Side-chain changes in a minibinder against a DUF3703 domain-containing protein

The target is a DUF3703 domain-containing protein from Bacteroidota.

Target sequence: MKFYTTLPKALSPNYKSELLKYKTEFDLGNLKSAWNHLEAAHILGQQYSYAHTFVHWKMLKFGFKIKSGKEIMGQIPRLIFGGAKSFVGKVPTGNPGGANVPPLKPFPINRNLQDIFAKAGVSKP

Starting binder: QESEARIDAILRALREFVAELVSHAANNPDEADDGMSDAEFDEYLRNMRREIDELLDQLRDFLRSQ

Co-folded model of the target and the binder:
Amino acid sequence: MKFYTTLPKALSPNYKSELLKYKTEFDLGNLKSAWNHLEAAHILGQQYSYAHTFVHWKMLKFGFKIKSGKEIMGQIPRLIFGGAKSFVGKVPTGNPGGANVPPLKPFPINRNLQDIFAKAGVSKP
Amino acid sequence: QESEARIDAILRALREFVAELVSHAANNPDEADDGMSDAEFDEYLRNMRREIDELLDQLRDFLRSQ
Repeated sequence: MKFYTTLPKALSPNYKSELLKYKTEFDLGNLKSAWNHLEAAHILGQQYSYAHTFVHWKMLKFGFKIKSGKEIMGQIPRLIFGGAKSFVGKVPTGNPGGANVPPLKPFPINRNLQDIFAKAGVSKP
Repeated sequence: QESEARIDAILRALREFVAELVSHAANNPDEADDGMSDAEFDEYLRNMRREIDELLDQLRDFLRSQ
């Protein structure tokens, strides 16, 4: 997977939309739906180190909201080793980003996200 | 005492990444709301810094409880 620092402008509306839906659902207490939007934002941004790190920051906050020590502890290494200056190893394609999955396991990217990457004219992870 | 040093090292590392994240946001305003005035954008960045600091304080408390 190729890695970049800045999210392309072509992906920005979709990335922002997922983060906005996350915030809306999070504030409404719809935590499963909020998490799904955060996972989508993670996949959209995973090739772009700042967007990727920003999502993991939100996942840490989510871990505190749901009182999950597993999520909180899992996000620490993801933040440290997934950040802009500490990017070591390969980010696995399609990984949703949560501590409930192995951090290095690839996952299939759903069709909606694949269509977003295709319409944006960028490589999918 | 060794636990406190490791917690401090983790938080120091995370604060460095946070500083970079905030600097990136400052240099890429189109990743925020496109309609912001300069003053609104400055407040957005101050709010981002404040929220991150609050979360790191929560993380310190959590790590001390482990």

All structures and effects here come from comparing computed models, and none is measured.

Following H24M, E31W and L59M, the binder is predicted to bind far more weakly than the starting design. Originally H24 rests against target T6 and Y50, loop residue E31 grazes target T6, L7, S12 and K16, and L59 sits against target F64 and I76. The mutant cannot be placed reliably, so no single change can be blamed. The starting design remains the template, meaning the best design so far, on which each mutant is built.

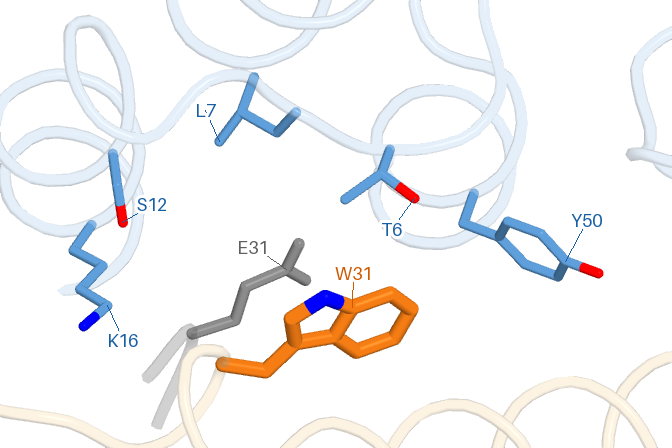
E31W laid onto the earlier pose, with the old side chain gray, the new one orange, and target T6, L7, S12, K16 and Y50 blue. These views use one predicted model apiece and draw its polar contacts as dashes; some don't hold up in repeat predictions, and the text doesn't count them.

A quick look at L56V: it seems to hurt predicted binding badly. L56, in the second helix, leans on target W57, and the mutant has no dependable pose. Valine is shorter and less suited to a helix, and either property could matter.

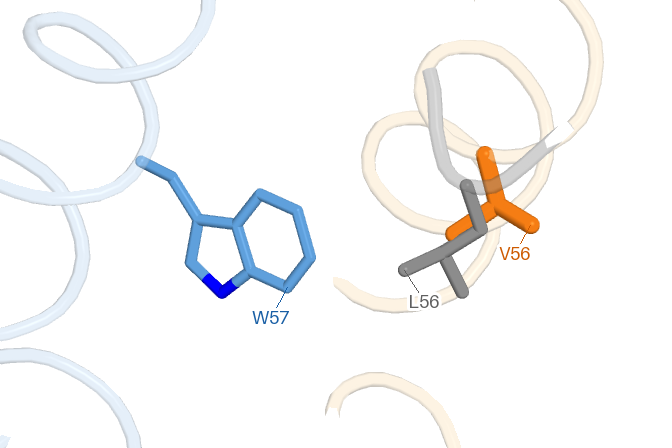
L56V beside target W57.

Modeling suggests that with L59Y the binder loses much of its affinity. The leucine fits against target F64 and I76, while the tyrosine version finds no convincing placement. A larger ring with a polar tip may suit this greasy patch poorly.

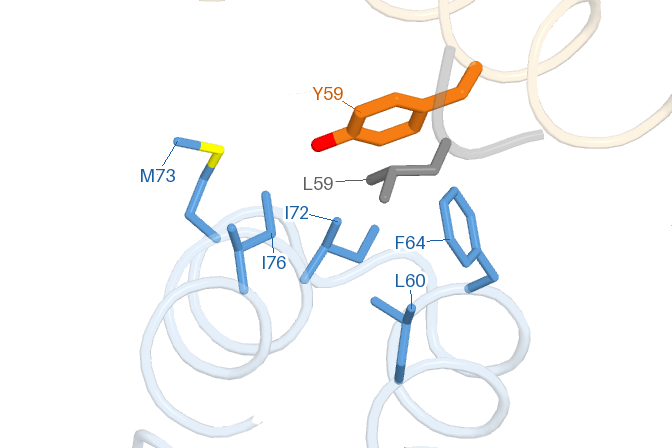
L59Y laid onto the earlier pose, among target L60, F64, I72, M73 and I76.

The E2F mutant should bind more tightly than the template. E2, near the binder's N-terminus, has no stable partner, whereas phenylalanine lies against target M73, plausibly extending the hydrophobic interface. Binder L21 also picks up target T53. E2F joins the template.

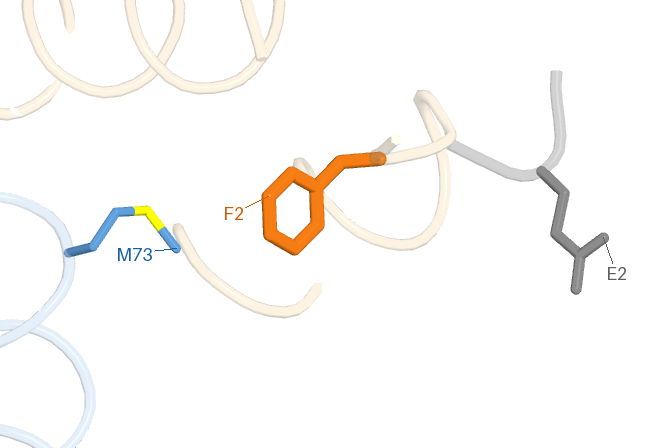
E2F beside target M73, with the old binder laid onto the new pose.

For D30S, predicted affinity comes out about flat. The loop aspartate forms a salt bridge with target K9 and a backbone hydrogen bond to target K16, while serine only brushes K9. Those polar contacts apparently add little, perhaps because water competes for them. The template keeps D30.

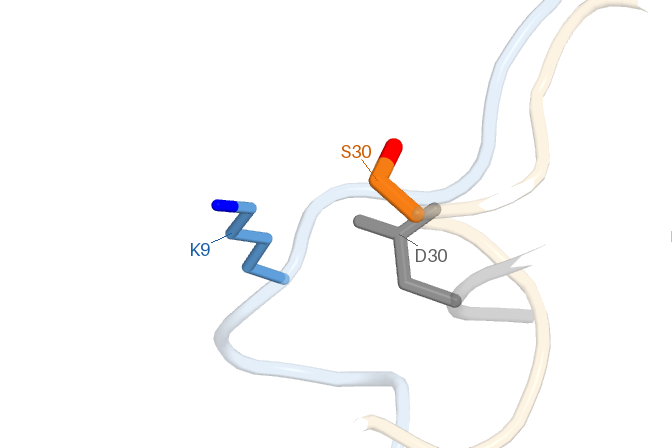
D30S beside target K9.

With F17E in the first helix, the binder is expected to bind more strongly. In the template, phenylalanine only skims target L79 and A84, and glutamate is similarly loose against target T53, L79, I80 and G83. These light contacts do not explain the gain, although binder L21 now reaches target W57. F17E is carried forward.

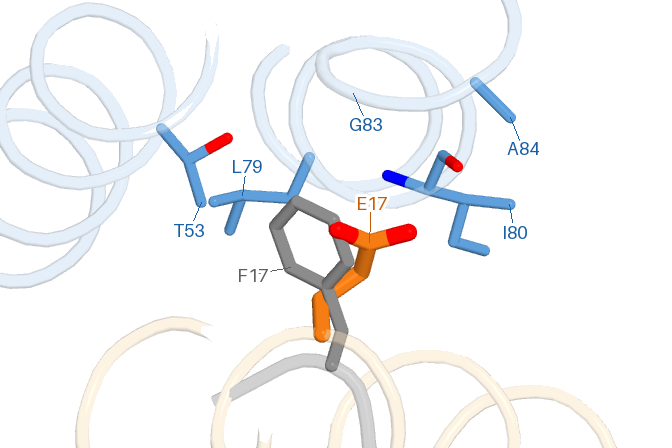
F17E with target T53, L79, I80, G83 and A84.

On a quick read, H24E, A39D and I52V together seem to hurt modeled binding. E24 stays against target Y50 and hydrogen-bonds to target T6, V52 still meets target W57, and position 39 has no lasting contact either way. Elsewhere, binder M48 gains target F54, but binder L21 leaves W57 and binder A32 loses its backbone hydrogen bond to target K16. The cost cannot be assigned to one change, and none is kept.

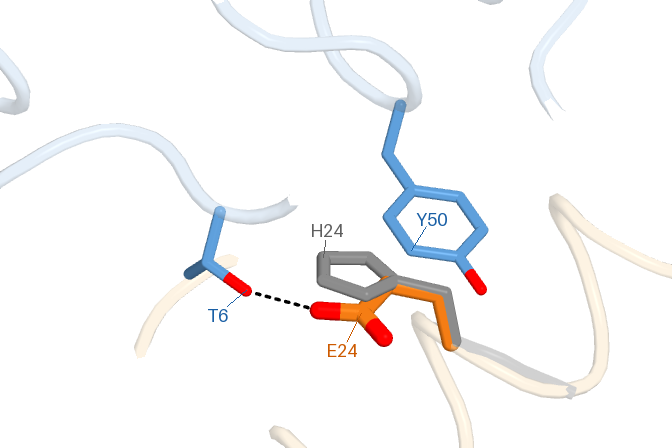
H24E with target T6 and Y50.

Modeling suggests that with E31W alone the binder roughly retains its affinity. Glutamate hardly reaches target T6 and K16, while tryptophan settles onto target Y50, A51 and F54. That gain may be offset, since binder L21 loses target W57 and binder E51 loses its salt bridge to target K58. The template is unchanged.

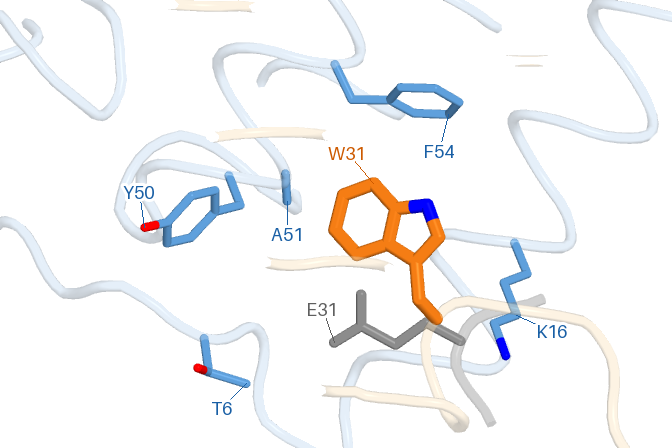
E31W with target T6, K16, Y50, A51 and F54.

The mutant combining V18I, A32R and E51Y should bind far less tightly than the template. The binder sits differently: position 18 moves from target W57 to I80 and F81, and position 32 loses its backbone bond to target K16. Position 51 trades salt bridges with target K58 and K61 for packing against target Y50 and T53, with a hydrogen bond to T53. These new contacts belong to a different pose and say little about any one change. All three are dropped.

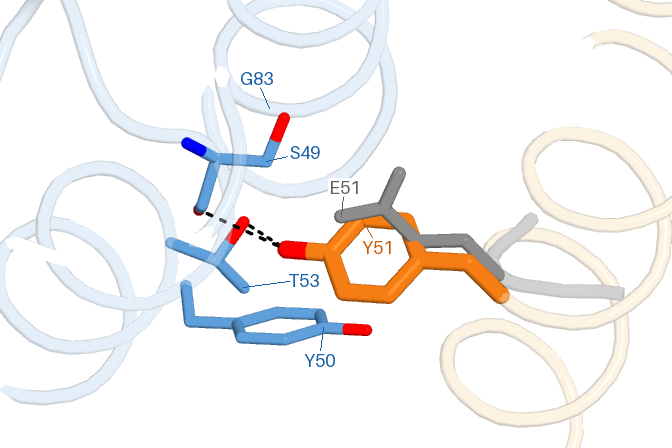
E51Y with target S49, Y50, T53 and G83, with the old binder laid onto the new pose.

For V18N, the affinity prediction stays about level. Asparagine lies against target W57 as valine does, while binder M48 gains target F54 and binder L21 loses W57. This first-helix position does not appear to need a hydrophobic side chain. The change is not adopted.

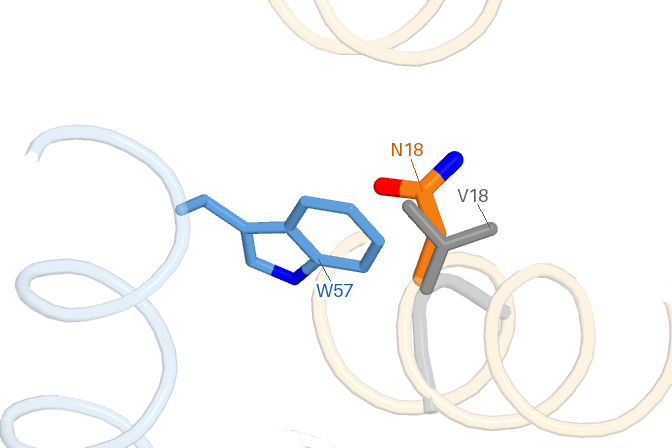
V18N beside target W57.

After A13M, E20R and L63Y, predicted binding is much weaker. In the template, A13 nestles against target I80, E20 lightly touches target Y50, and L63 just reaches target M73 and I76. Crowding or the charge reversal could be responsible, but the mutant gives no trustworthy pose to check. The template stands.

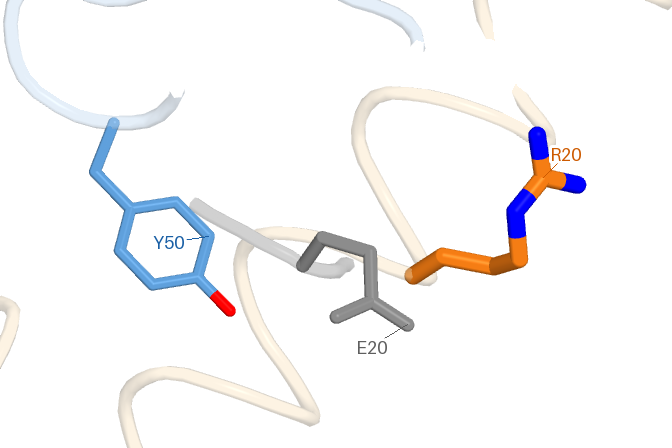
E20R beside target Y50.

A quick pass on V18G, S23Y and E31D: together they seem to help predicted binding. G18 keeps only a slight touch on target W57, position 23 has no settled contact before or after, and D31 grazes target K16 where glutamate also grazes target T6. The benefit may be indirect, since binder E20 now packs against target Y50 and binder M48 against target F54, although binder H24 loses T6. No change earns the credit alone, and all three enter the template.

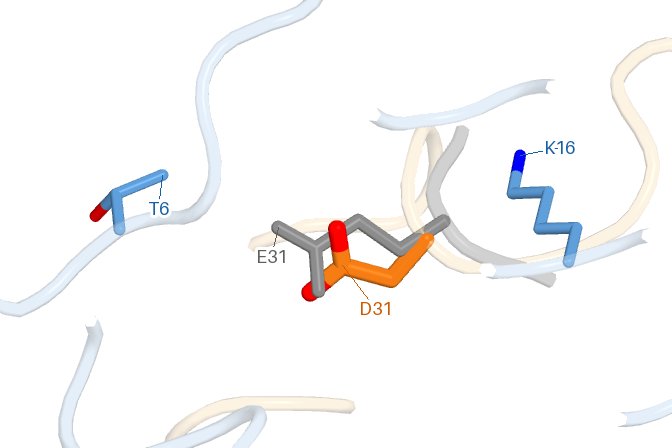
E31D with target T6 and K16.

Modeling indicates that the binder keeps about the same affinity with E16M. The first-helix glutamate lies along target K85, whereas methionine finds no regular partner, and neighboring binder E17 also stops packing against K85. That packing looks dispensable. The template keeps E16.

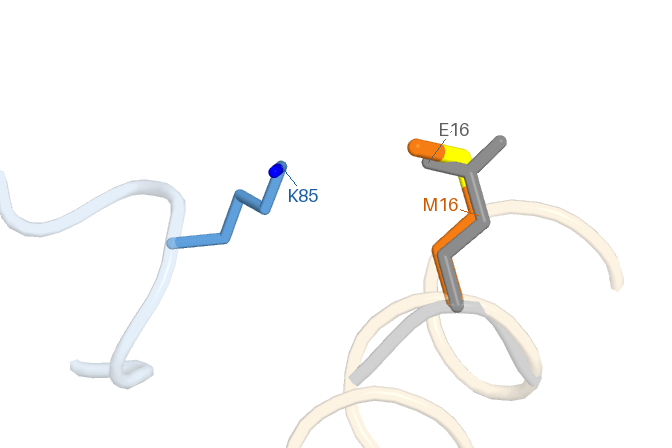
E16M beside target K85.

The Q58W mutant should bind about as well as the template. Both side chains reach from the second helix to target F64, so the larger ring finds no additional partner. Q58 stays.

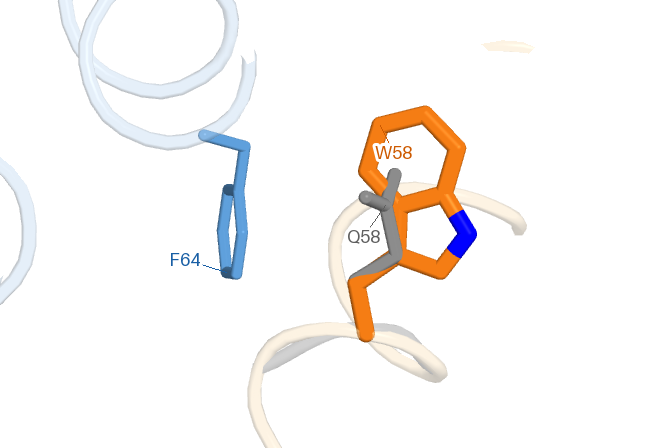
Q58W beside target F64.

For H24I, computed affinity is essentially unchanged. Isoleucine keeps the histidine's contact with target Y50 and adds target T5. Binder E20, L21 and A25 gain target A84, T53 and Y50, respectively. However, E20 gives up its hydrogen bond and packing with Y50, and binder E51 stops packing against target K61. The exchanges may cancel, and H24 stays.

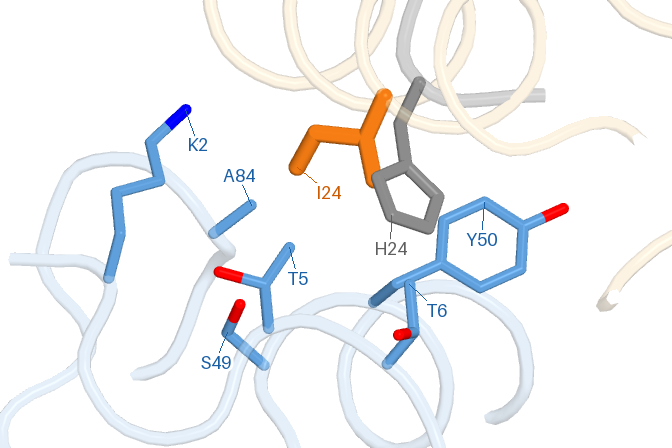
H24I with target K2, T5, T6, S49, Y50 and A84.

Following L14A, D31E and R50E, the binder is predicted to bind about as strongly as before. L14 packs against target L79 and I80, while alanine only skims them and target W57. E31 gains target T6 and a backbone hydrogen bond to target K16, binder L55 gains W57, and binder position 50 has no steady contact in either form. These gains may compensate for the smaller side chain, or L14 may matter little. The template is retained.

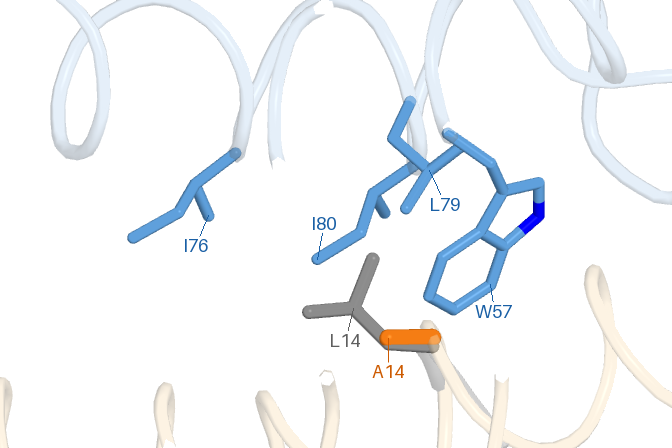
L14A with target W57, I76, L79 and I80.

The best design overall carries E2F, F17E, V18G, S23Y and E31D, and is predicted to bind far better than the start.

Final binder: QFSEARIDAILRALREEGAELVYHAANNPDDADDGMSDAEFDEYLRNMRREIDELLDQLRDFLRSQ

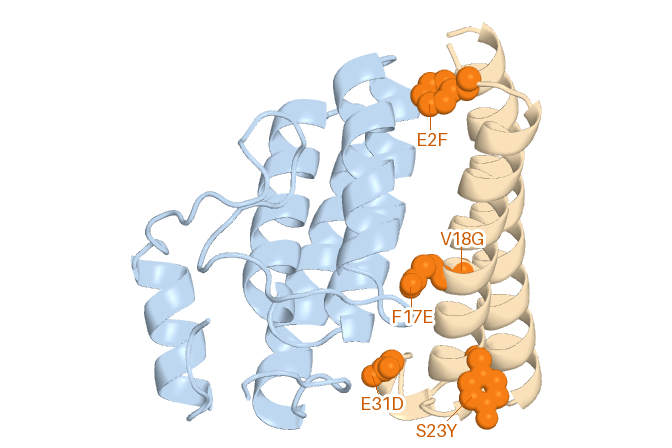
The final complex, with the target pale blue, the binder pale orange, and side chains that differ from the start as orange spheres.

The predictions favor a hydrophobic face on the binder's second helix. M48 meets target F54, I52 and L56 meet target W57, and L55, L59 and F62 gather around target F64. Leucine is preferred to valine at 56 and to tyrosine at 59. Phenylalanine at binder position 2 adds cover on target M73, and on the first helix L21 lies against target Y50, F54 and W57, while A13 and L14 meet target I80.

Around that face, the models favor some acidic side chains. Glutamate beats phenylalanine at binder position 17, and in the final design it hydrogen-bonds to the backbone of target A84, K85 and S86, and to the S86 side chain. Binder E20 hydrogen-bonds to target Y50, and binder E51 pairs with target K58 and K61. Both seem worth keeping, though their replacements fare badly only in mutants with other changes, and neither is tested alone.

Binder positions 16, 18, 24, 30, 31 and 58 each tolerate at least one substitution, and tryptophan at 31 or 58 brings no predicted gain. The changes the predictions most clearly advise against are shortening L56 to valine and enlarging L59 to tyrosine.